The target is a lysozyme inhibitor LprI-like N-terminal domain-containing protein from Hyphomicrobium, possibly just one domain of it: MSWIKALCVVGGIALLSPVANAASDDASTITTCLREMEQSQKDAHACIGRVSDPCSETPEGQSTPGTVACTMRETEVWDKLLNEEYKRLLALVGAETANDVRKAQRIWLTARDADCRVPYQFYNGGTIVQILGAQCERDHTANRAILIKSWRGMAEGKE

The starting design is a 76-residue minibinder: MAELVREIKRHNLLLYIMFLNFMQAIRGGNRDQAELIIEVAQEQLGTYPDDDPDPERRRDRSLLRRLIRFMEEVLA

Here is the predicted structure of the unmutated complex.
Amino acid sequence: MSWIKALCVVGGIALLSPVANAASDDASTITTCLREMEQSQKDAHACIGRVSDPCSETPEGQSTPGTVACTMRETEVWDKLLNEEYKRLLALVGAETANDVRKAQRIWLTARDADCRVPYQFYNGGTIVQILGAQCERDHTANRAILIKSWRGMAEGKE
Amino acid sequence: MAELVREIKRHNLLLYIMFLNFMQAIRGGNRDQAELIIEVAQEQLGTYPDDDPDPERRRDRSLLRRLIRFMEEVLA
């Protein structure tokens, strides 16, 4: 009985530990940056790297797998924002506009895949190509999230 | 399916990102995005020759085909 309770407490503490807090902090880091840039009329693209750059400066983040993990960590935040804003945008627009948005999204997904494959053609399985691939995915996803968010803002402003 | 995801992660970062993108779309209830990911993946699969002499490209083709099947089953 008490042994089982101790396992539950240990498991719960481990699950509530830095990993969960770090993920929550990541989303807040990006959204706070985006809000600040909008309020200051500055370029939202300055927010790219705000999670991955500090992560990559740690000792664990400086290895190739560490840098890739840091980059993917930020990409997950941008991908979440992209999904949220895409869904919101489609809910605000009529069918004709929704068809155009879907077409643009399909083209973008194809372009991202093509672009992010290109560095792999220039490097012979070297470790740098993993970093370049991850950074390509981050930059594409962030740029797309920012654009879709802008379109969603326009749709909400339309009367 | 845990075994497929581990194999993808070990061998192909871009396919692993595709899996993560799909799962994010599903978690957010974004069926439109999830369907587009499957459609683009199907187009990518069509660019792989059946009898590629490179074993790594054959493995990547197999991983992509299996990932597409998984994604289709989730949306079914």

All structures here are computed, and each gain or loss in binding is a prediction that no experiment has checked.

The binder lays its second and third helices across a helical face of the target. On helix 2, L13, L14, Y16 and I17 cover a patch that includes target M72, Y120 and A134. The loop and the beginning of helix 3 meet target Y86, and farther along, binder E39 and E43 form salt bridges with target R106. Each variant is made from, and compared with, the best design so far, called the working design.

## Variant 1: D32L

Binder D32 rests against target Y86, L90 and R102, forming a salt bridge with the arginine. What happens with leucine in its place?

Prediction: The mutation is highly damaging, and no reliable bound arrangement emerges. Leucine might suit the nearby ring and aliphatic chain, but it cannot pair with R102, which probably matters more.

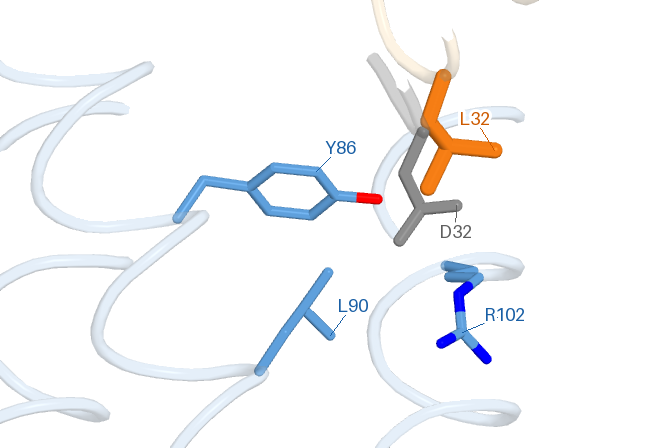
Binder D32L beside target Y86, L90 and R102, with the old side chain gray, the new one orange and the target's residues blue. Throughout, dashed lines are the polar contacts of just the one model drawn; the description keeps to bonds found in a majority of the models.

## Variant 2: L36K

Binder L36 lies against target Q105 and R106. How does lysine fare here?

Prediction: It strongly destabilizes the complex, leaving the binder's placement uncertain. Leucine likely uses the nonpolar stems of these polar residues, whereas lysine would bring a positive charge close to R106.

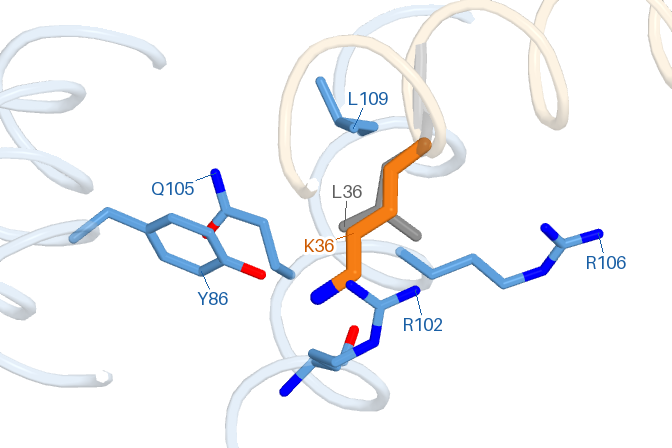
L36K overlaid on the starting design's pose, near target Y86, R102, Q105, R106 and L109.

## Variant 3: Q44E

Binder Q44 touches target D113. What does a negative charge of similar size do?

Prediction: The mutation is tolerated, with no gain, and is not kept. E44 forms a salt bridge with target R117, but the D113 contact goes, as does binder N30's contact with target Y86. These changes may cancel.

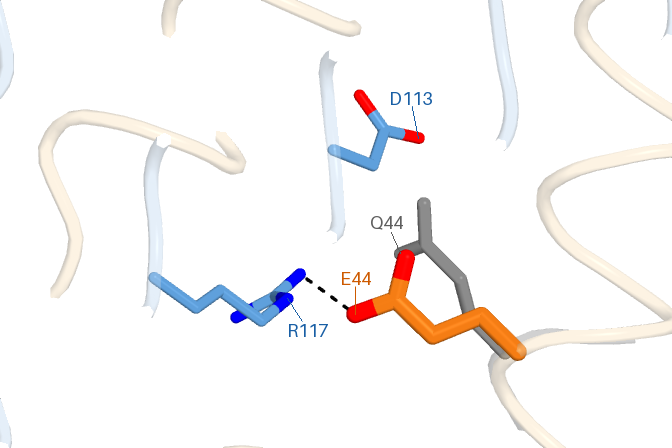
Q44E with target D113 and R117.

## Variant 4: I17V/Q44K

Binder I17 contacts target E137, and Q44 contacts D113. What comes of shortening the first and making the second positive?

Prediction: The pair ranks about level, so the starting design stays. V17 touches target M72 and E137, while K44 makes a salt bridge with D113 close to the like-charged R117. Binder L13, L14 and Y16 lose some packing, which could offset any benefit, though the two mutations cannot be judged separately.

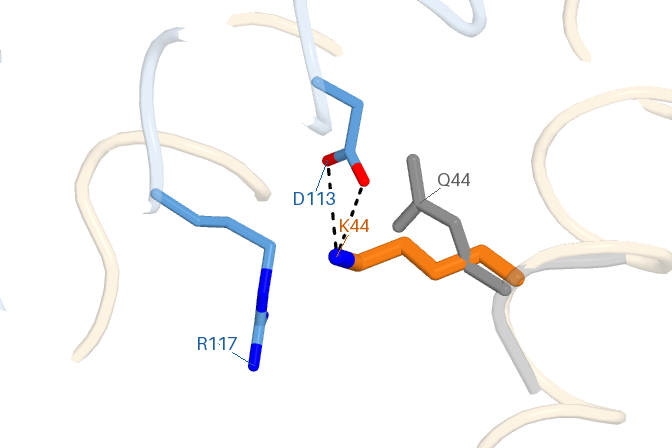
Q44K with target D113 and R117.

## Variant 5: L14V

Binder L14 nestles among target C116, R117, Y120 and E137. How does the smaller valine compare?

Prediction: It is tolerated in this background but not adopted. V14 keeps C116 and R117 and picks up D113, losing Y120 and E137. New contacts from binder I17 to target M72 and from V40 to R106 may compensate.

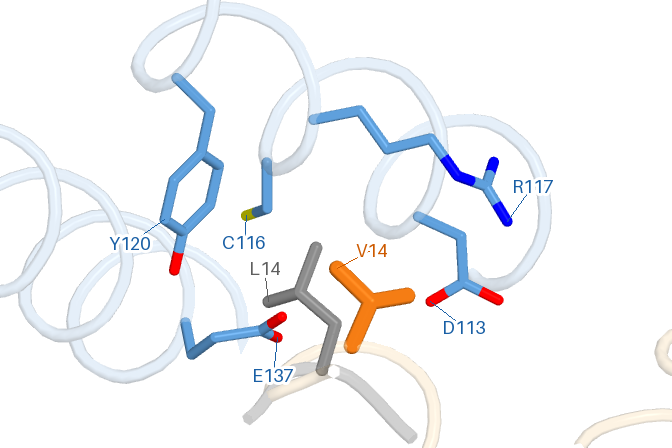
L14V among target D113, C116, R117, Y120 and E137.

## Variant 6: L20A/N30Q

Binder L20 only grazes target M72, E76 and D79, while loop residue N30 hydrogen-bonds to target N83 and leans on Y86. What if the first shrinks and the second lengthens?

Prediction: The variant ranks far lower and has no dependable docked structure. A longer amide may disturb the fit to N83, but the loss of the leucine could also be responsible.

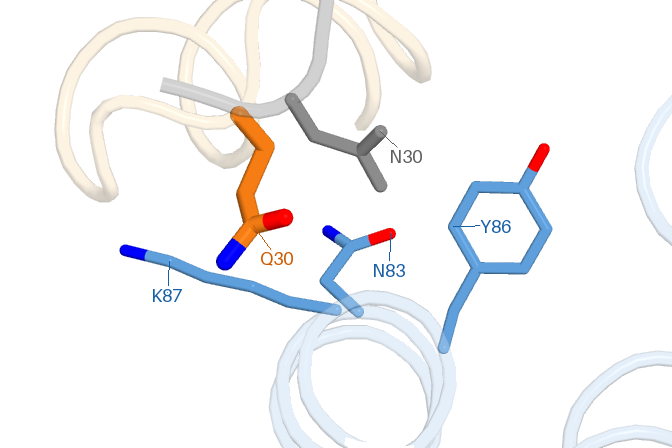
N30Q near target N83, Y86 and K87.

## Variant 7: Q44R

Binder Q44 still sits against target D113. What does arginine do there?

Prediction: Q44R greatly outperforms the starting design in silico and becomes the working design. R44 forms a salt bridge with D113 and lies against target R117 despite their shared charge. Lysine made the same bridge without a gain, albeit alongside I17V, so arginine's flat guanidinium group may add useful packing against R117.

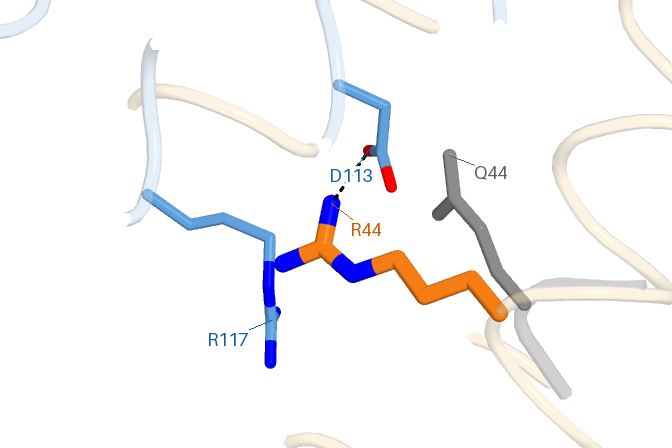
Q44R with target D113 and R117.

## Variant 8: L14R/Q24E

Binder L14 now touches target C116, R117, Y120, G133 and E137, and Q24 rests on D79 and K80. What happens when both become charged?

Prediction: The pair is damaging and is set aside. R14 bonds to the side chain and backbone of target D113 but sits near the positive R117, and binder R44 loses its packing there. E24 adds a contact with target N83 yet puts an acid beside D79. Either charge could be the cause.

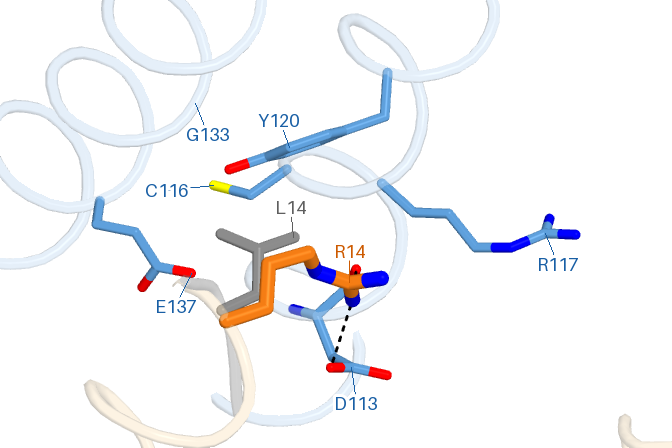
L14R among target D113, C116, R117, Y120, G133 and E137.

## Variant 9: L20K

Binder L20 makes only glancing contact with target M72 and D79. How does lysine compare?

Prediction: The mutation is advantageous and joins Q44R in the working design. K20 forms a salt bridge with target E76, apparently turning an underused position into a partner for an acidic stretch of the surface.

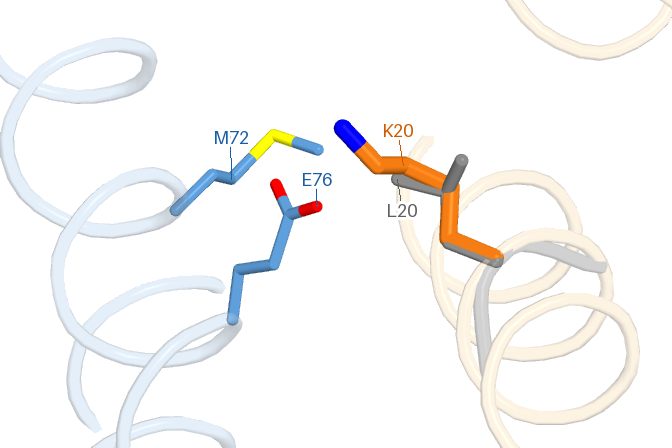
L20K with target M72 and E76.

## Variant 10: Q33N

Binder Q33 hydrogen-bonds to target Q105. What follows from shortening it by one carbon?

Prediction: The variant underperforms in silico and is dropped. N33 bonds to target N83 and touches Y86 instead. The shorter side chain seems unable to reach Q105, and its new partners apparently do not make up the difference.

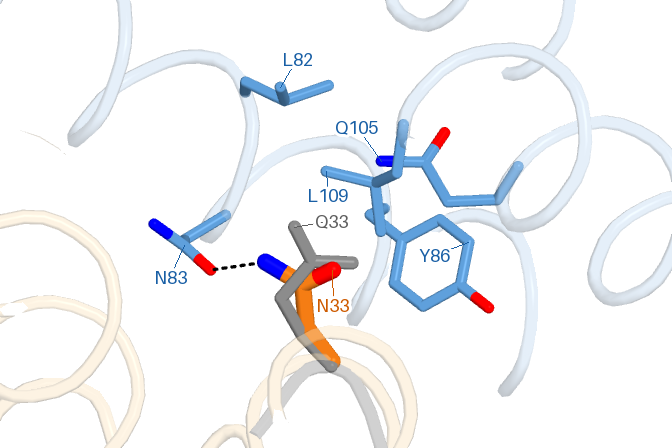
Q33N among target L82, N83, Y86, Q105 and L109.

## Variant 11: L14V

Binder L14 contacts target C116, R117, Y120, G133 and E137. How does valine fare now that R44 and K20 are present?

Prediction: This time it strongly destabilizes the complex. V14 merely brushes target D113, Y120 and E137, without the packing on C116 and R117 it kept earlier. Perhaps the newer design has less freedom to settle around a small residue, making the same mutation costlier.

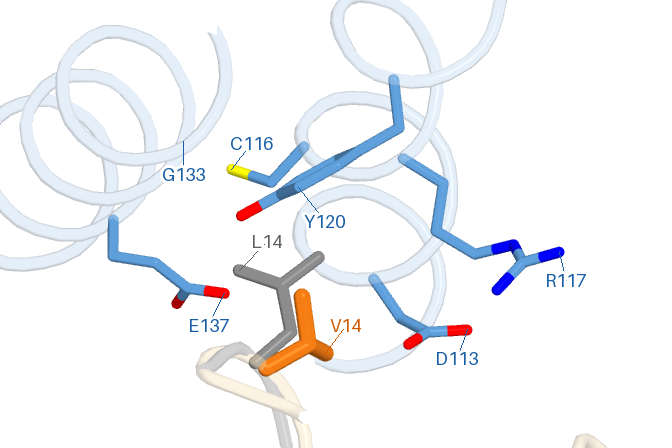
L14V near target D113, C116, R117, Y120, G133 and E137.

## Variant 12: Q24N/Q33H

Binder Q24 hydrogen-bonds to the backbone of target E76 and touches D79 and K80, while Q33 bonds to Q105. What do asparagine and histidine bring?

Prediction: Together they stabilize the complex, and both enter the working design. N24 hydrogen-bonds to E76 and D79, and binder N21 gains a bond to D79. The H33 ring settles among target L82, Y86, Q105 and L109. Both the polar network and the fuller packing could help, and neither mutation is tested alone.

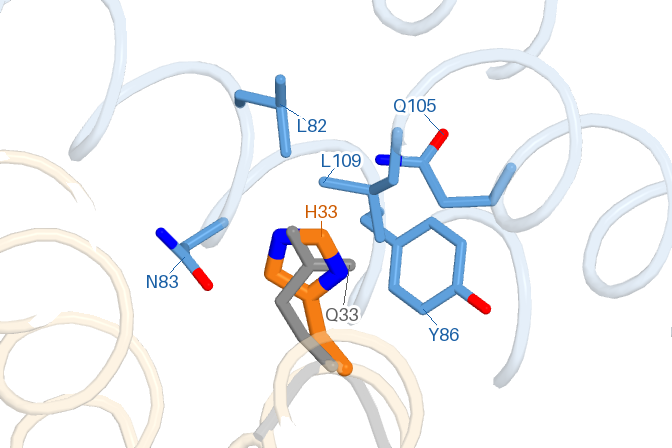
Q33H among target L82, N83, Y86, Q105 and L109.

## Variant 13: L13F/I37M

Binder L13 fits against target V68, M72, Q130 and A134, while I37 scarcely reaches L109. What do phenylalanine and methionine do at these sites?

Prediction: The variant ranks lower and is not retained. M37 does rest on L109, but F13 loses Q130, and binder H33 trades its packing on L82 and L109 for hydrogen bonds to N83 and Q105. The substitutions may shift how the binder sits.

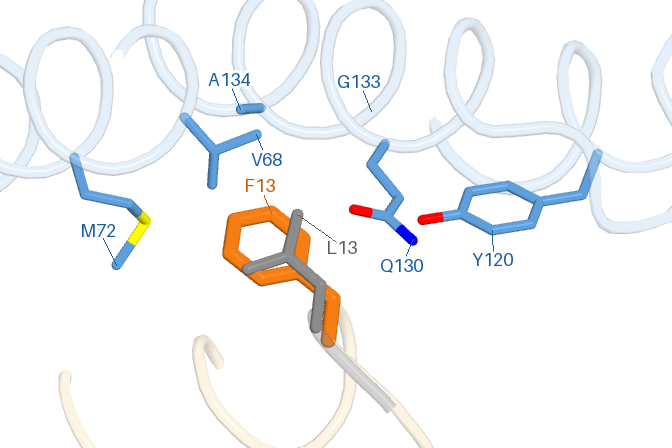
L13F near target V68, M72, Y120, Q130, G133 and A134.

## Variant 14: H33D

Binder H33 is surrounded by target L82, Y86, Q105 and L109. How does aspartate fare there?

Prediction: It is severely damaging, and no trustworthy complex is obtained. A short, charged side chain would probably leave this largely nonpolar site underfilled while being partly stripped of water.

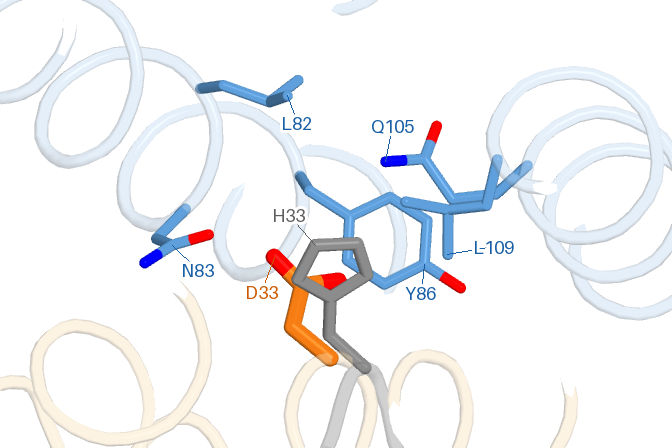
H33D near target L82, N83, Y86, Q105 and L109.

## Variant 15: L13M/L14R

Binder L13 touches target V68, M72, Q130 and A134, and L14 touches C116, R117, Y120, G133 and E137. What results from two longer, flexible side chains?

Prediction: The pair is tolerated, and the working design stands. M13 contacts M72, G133 and A134, while R14 forms salt bridges with both D113 and E137. Losses elsewhere, including binder G28's backbone bond to target K87 and R44's packing on R117, may balance these gains.

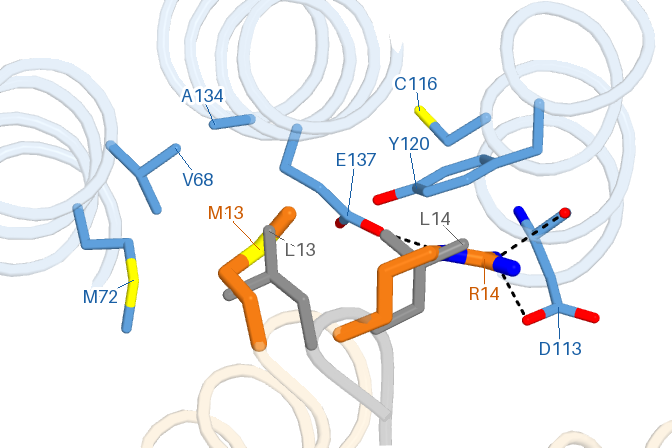
L13M/L14R among target V68, M72, D113, C116, Y120, A134 and E137.

## Variant 16: N24R/V40S

Binder N24 hydrogen-bonds to target E76 and D79 and touches K80, and V40 rests on L109. What happens with arginine and serine?

Prediction: The combination underperforms in silico and is discarded. R24 forms salt bridges with both acids, but binder N21 loses its bonds to target D79 and R112. S40 still touches L109, though with less nonpolar surface. The disrupted network or the weaker packing could explain the drop.

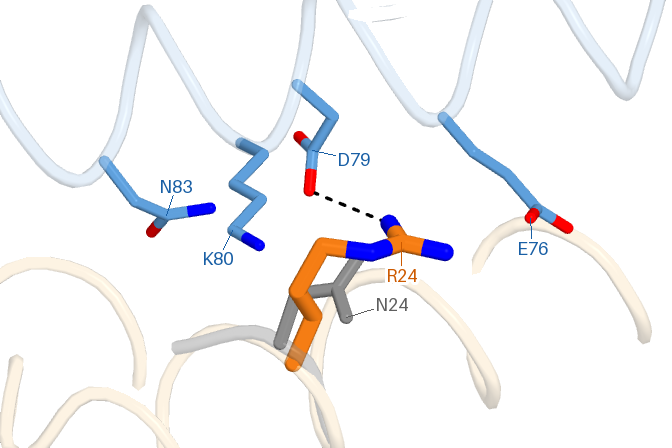
N24R with target E76, D79, K80 and N83.

## Variant 17: L13F

Binder L13 lies against target V68, M72, Q130 and A134. What does phenylalanine do on its own?

Prediction: It destabilizes the complex, so leucine stays. F13 keeps M72 and A134 and reaches G133, but leaves V68 and Q130. Neighboring binder L14 loses C116, Y120 and G133, suggesting that the rigid ring fits this patch less well.

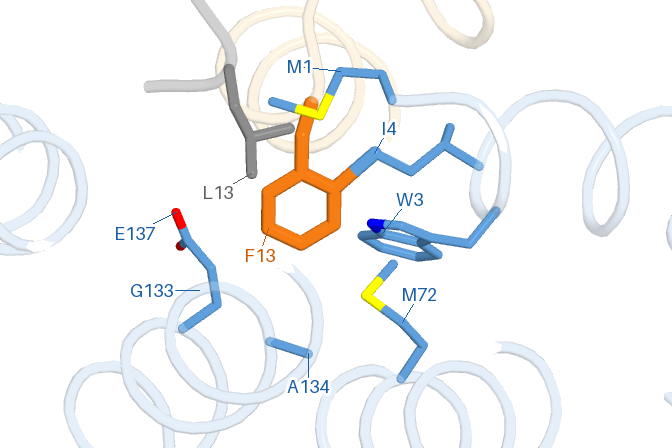
L13F with target M72, G133, A134 and E137, along with target M1, W3 and I4.

## Variant 18: L13F/D32E

Binder L13 contacts target V68, M72, Q130 and A134, while D32 touches Y86 and L90 and pairs with R102. What if phenylalanine is combined with a longer acid?

Prediction: This variant ranks far lower. F13 again loses Q130. E32 preserves the salt bridge but no longer packs on Y86, L90 or R102, and binder N30 also leaves Y86. Since L13F alone costs less, D32E probably adds to the damage, implying that length matters here as well as charge.

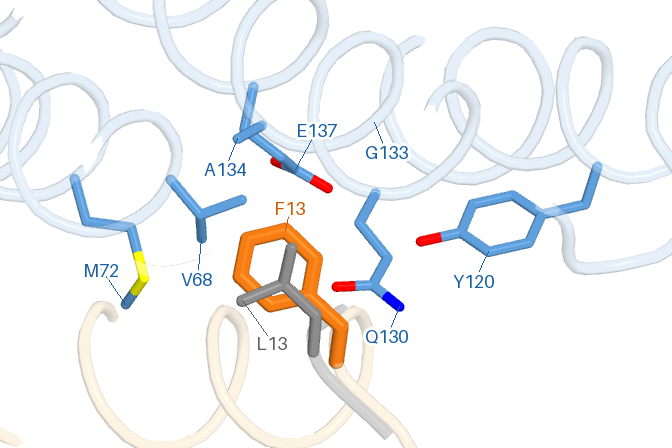
L13F near target V68, M72, Y120, Q130, G133, A134 and E137.

## The resulting design

The best design overall is variant 12, carrying L20K/Q24N/Q33H/Q44R: MAELVREIKRHNLLLYIMFKNFMNAIRGGNRDHAELIIEVAQERLGTYPDDDPDPERRRDRSLLRRLIRFMEEVLA

It is predicted to bind far better than the starting design, and its interface is modelled with confidence.

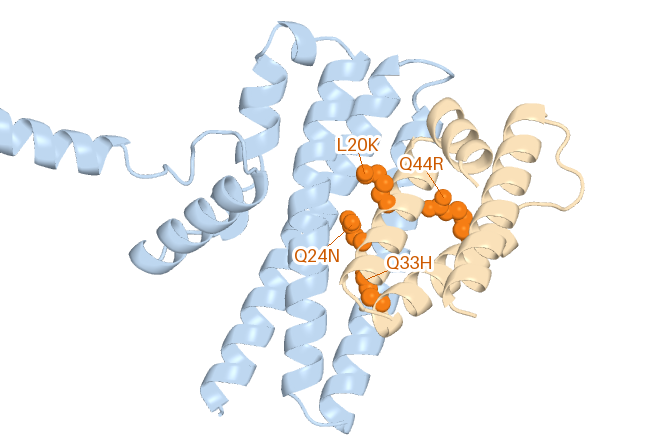
The whole final complex, with the target pale blue, the binder pale orange and the side chains that differ from the start as orange spheres.

## What this target wants

On binder helix 2, the predictions favor leucines at 13 and 14, covering the target patch around M72, Y120 and A134. Methionine and arginine are tolerated there as a pair, but phenylalanine at 13 is unfavorable and valine at 14 is risky. Target E76 and D79 suit lysine at binder position 20 and neutral hydrogen-bonding groups at 21 and 24.

Around target Y86, the favored designs keep binder N30 bonded to N83 and the short acid D32 paired with R102. Histidine at 33, introduced together with N24, fills the site by target L82 and L109, while asparagine and especially aspartate do poorly. Farther along helix 3, the predictions favor keeping L36 and V40 nonpolar and placing arginine at 44, against target D113 and R117.

The changes to avoid are removing the acid at 32, putting lysine at 36, and adding salt bridges at the expense of existing packing or hydrogen bonds. In these models, a new charge pair helps only when the surrounding fit survives.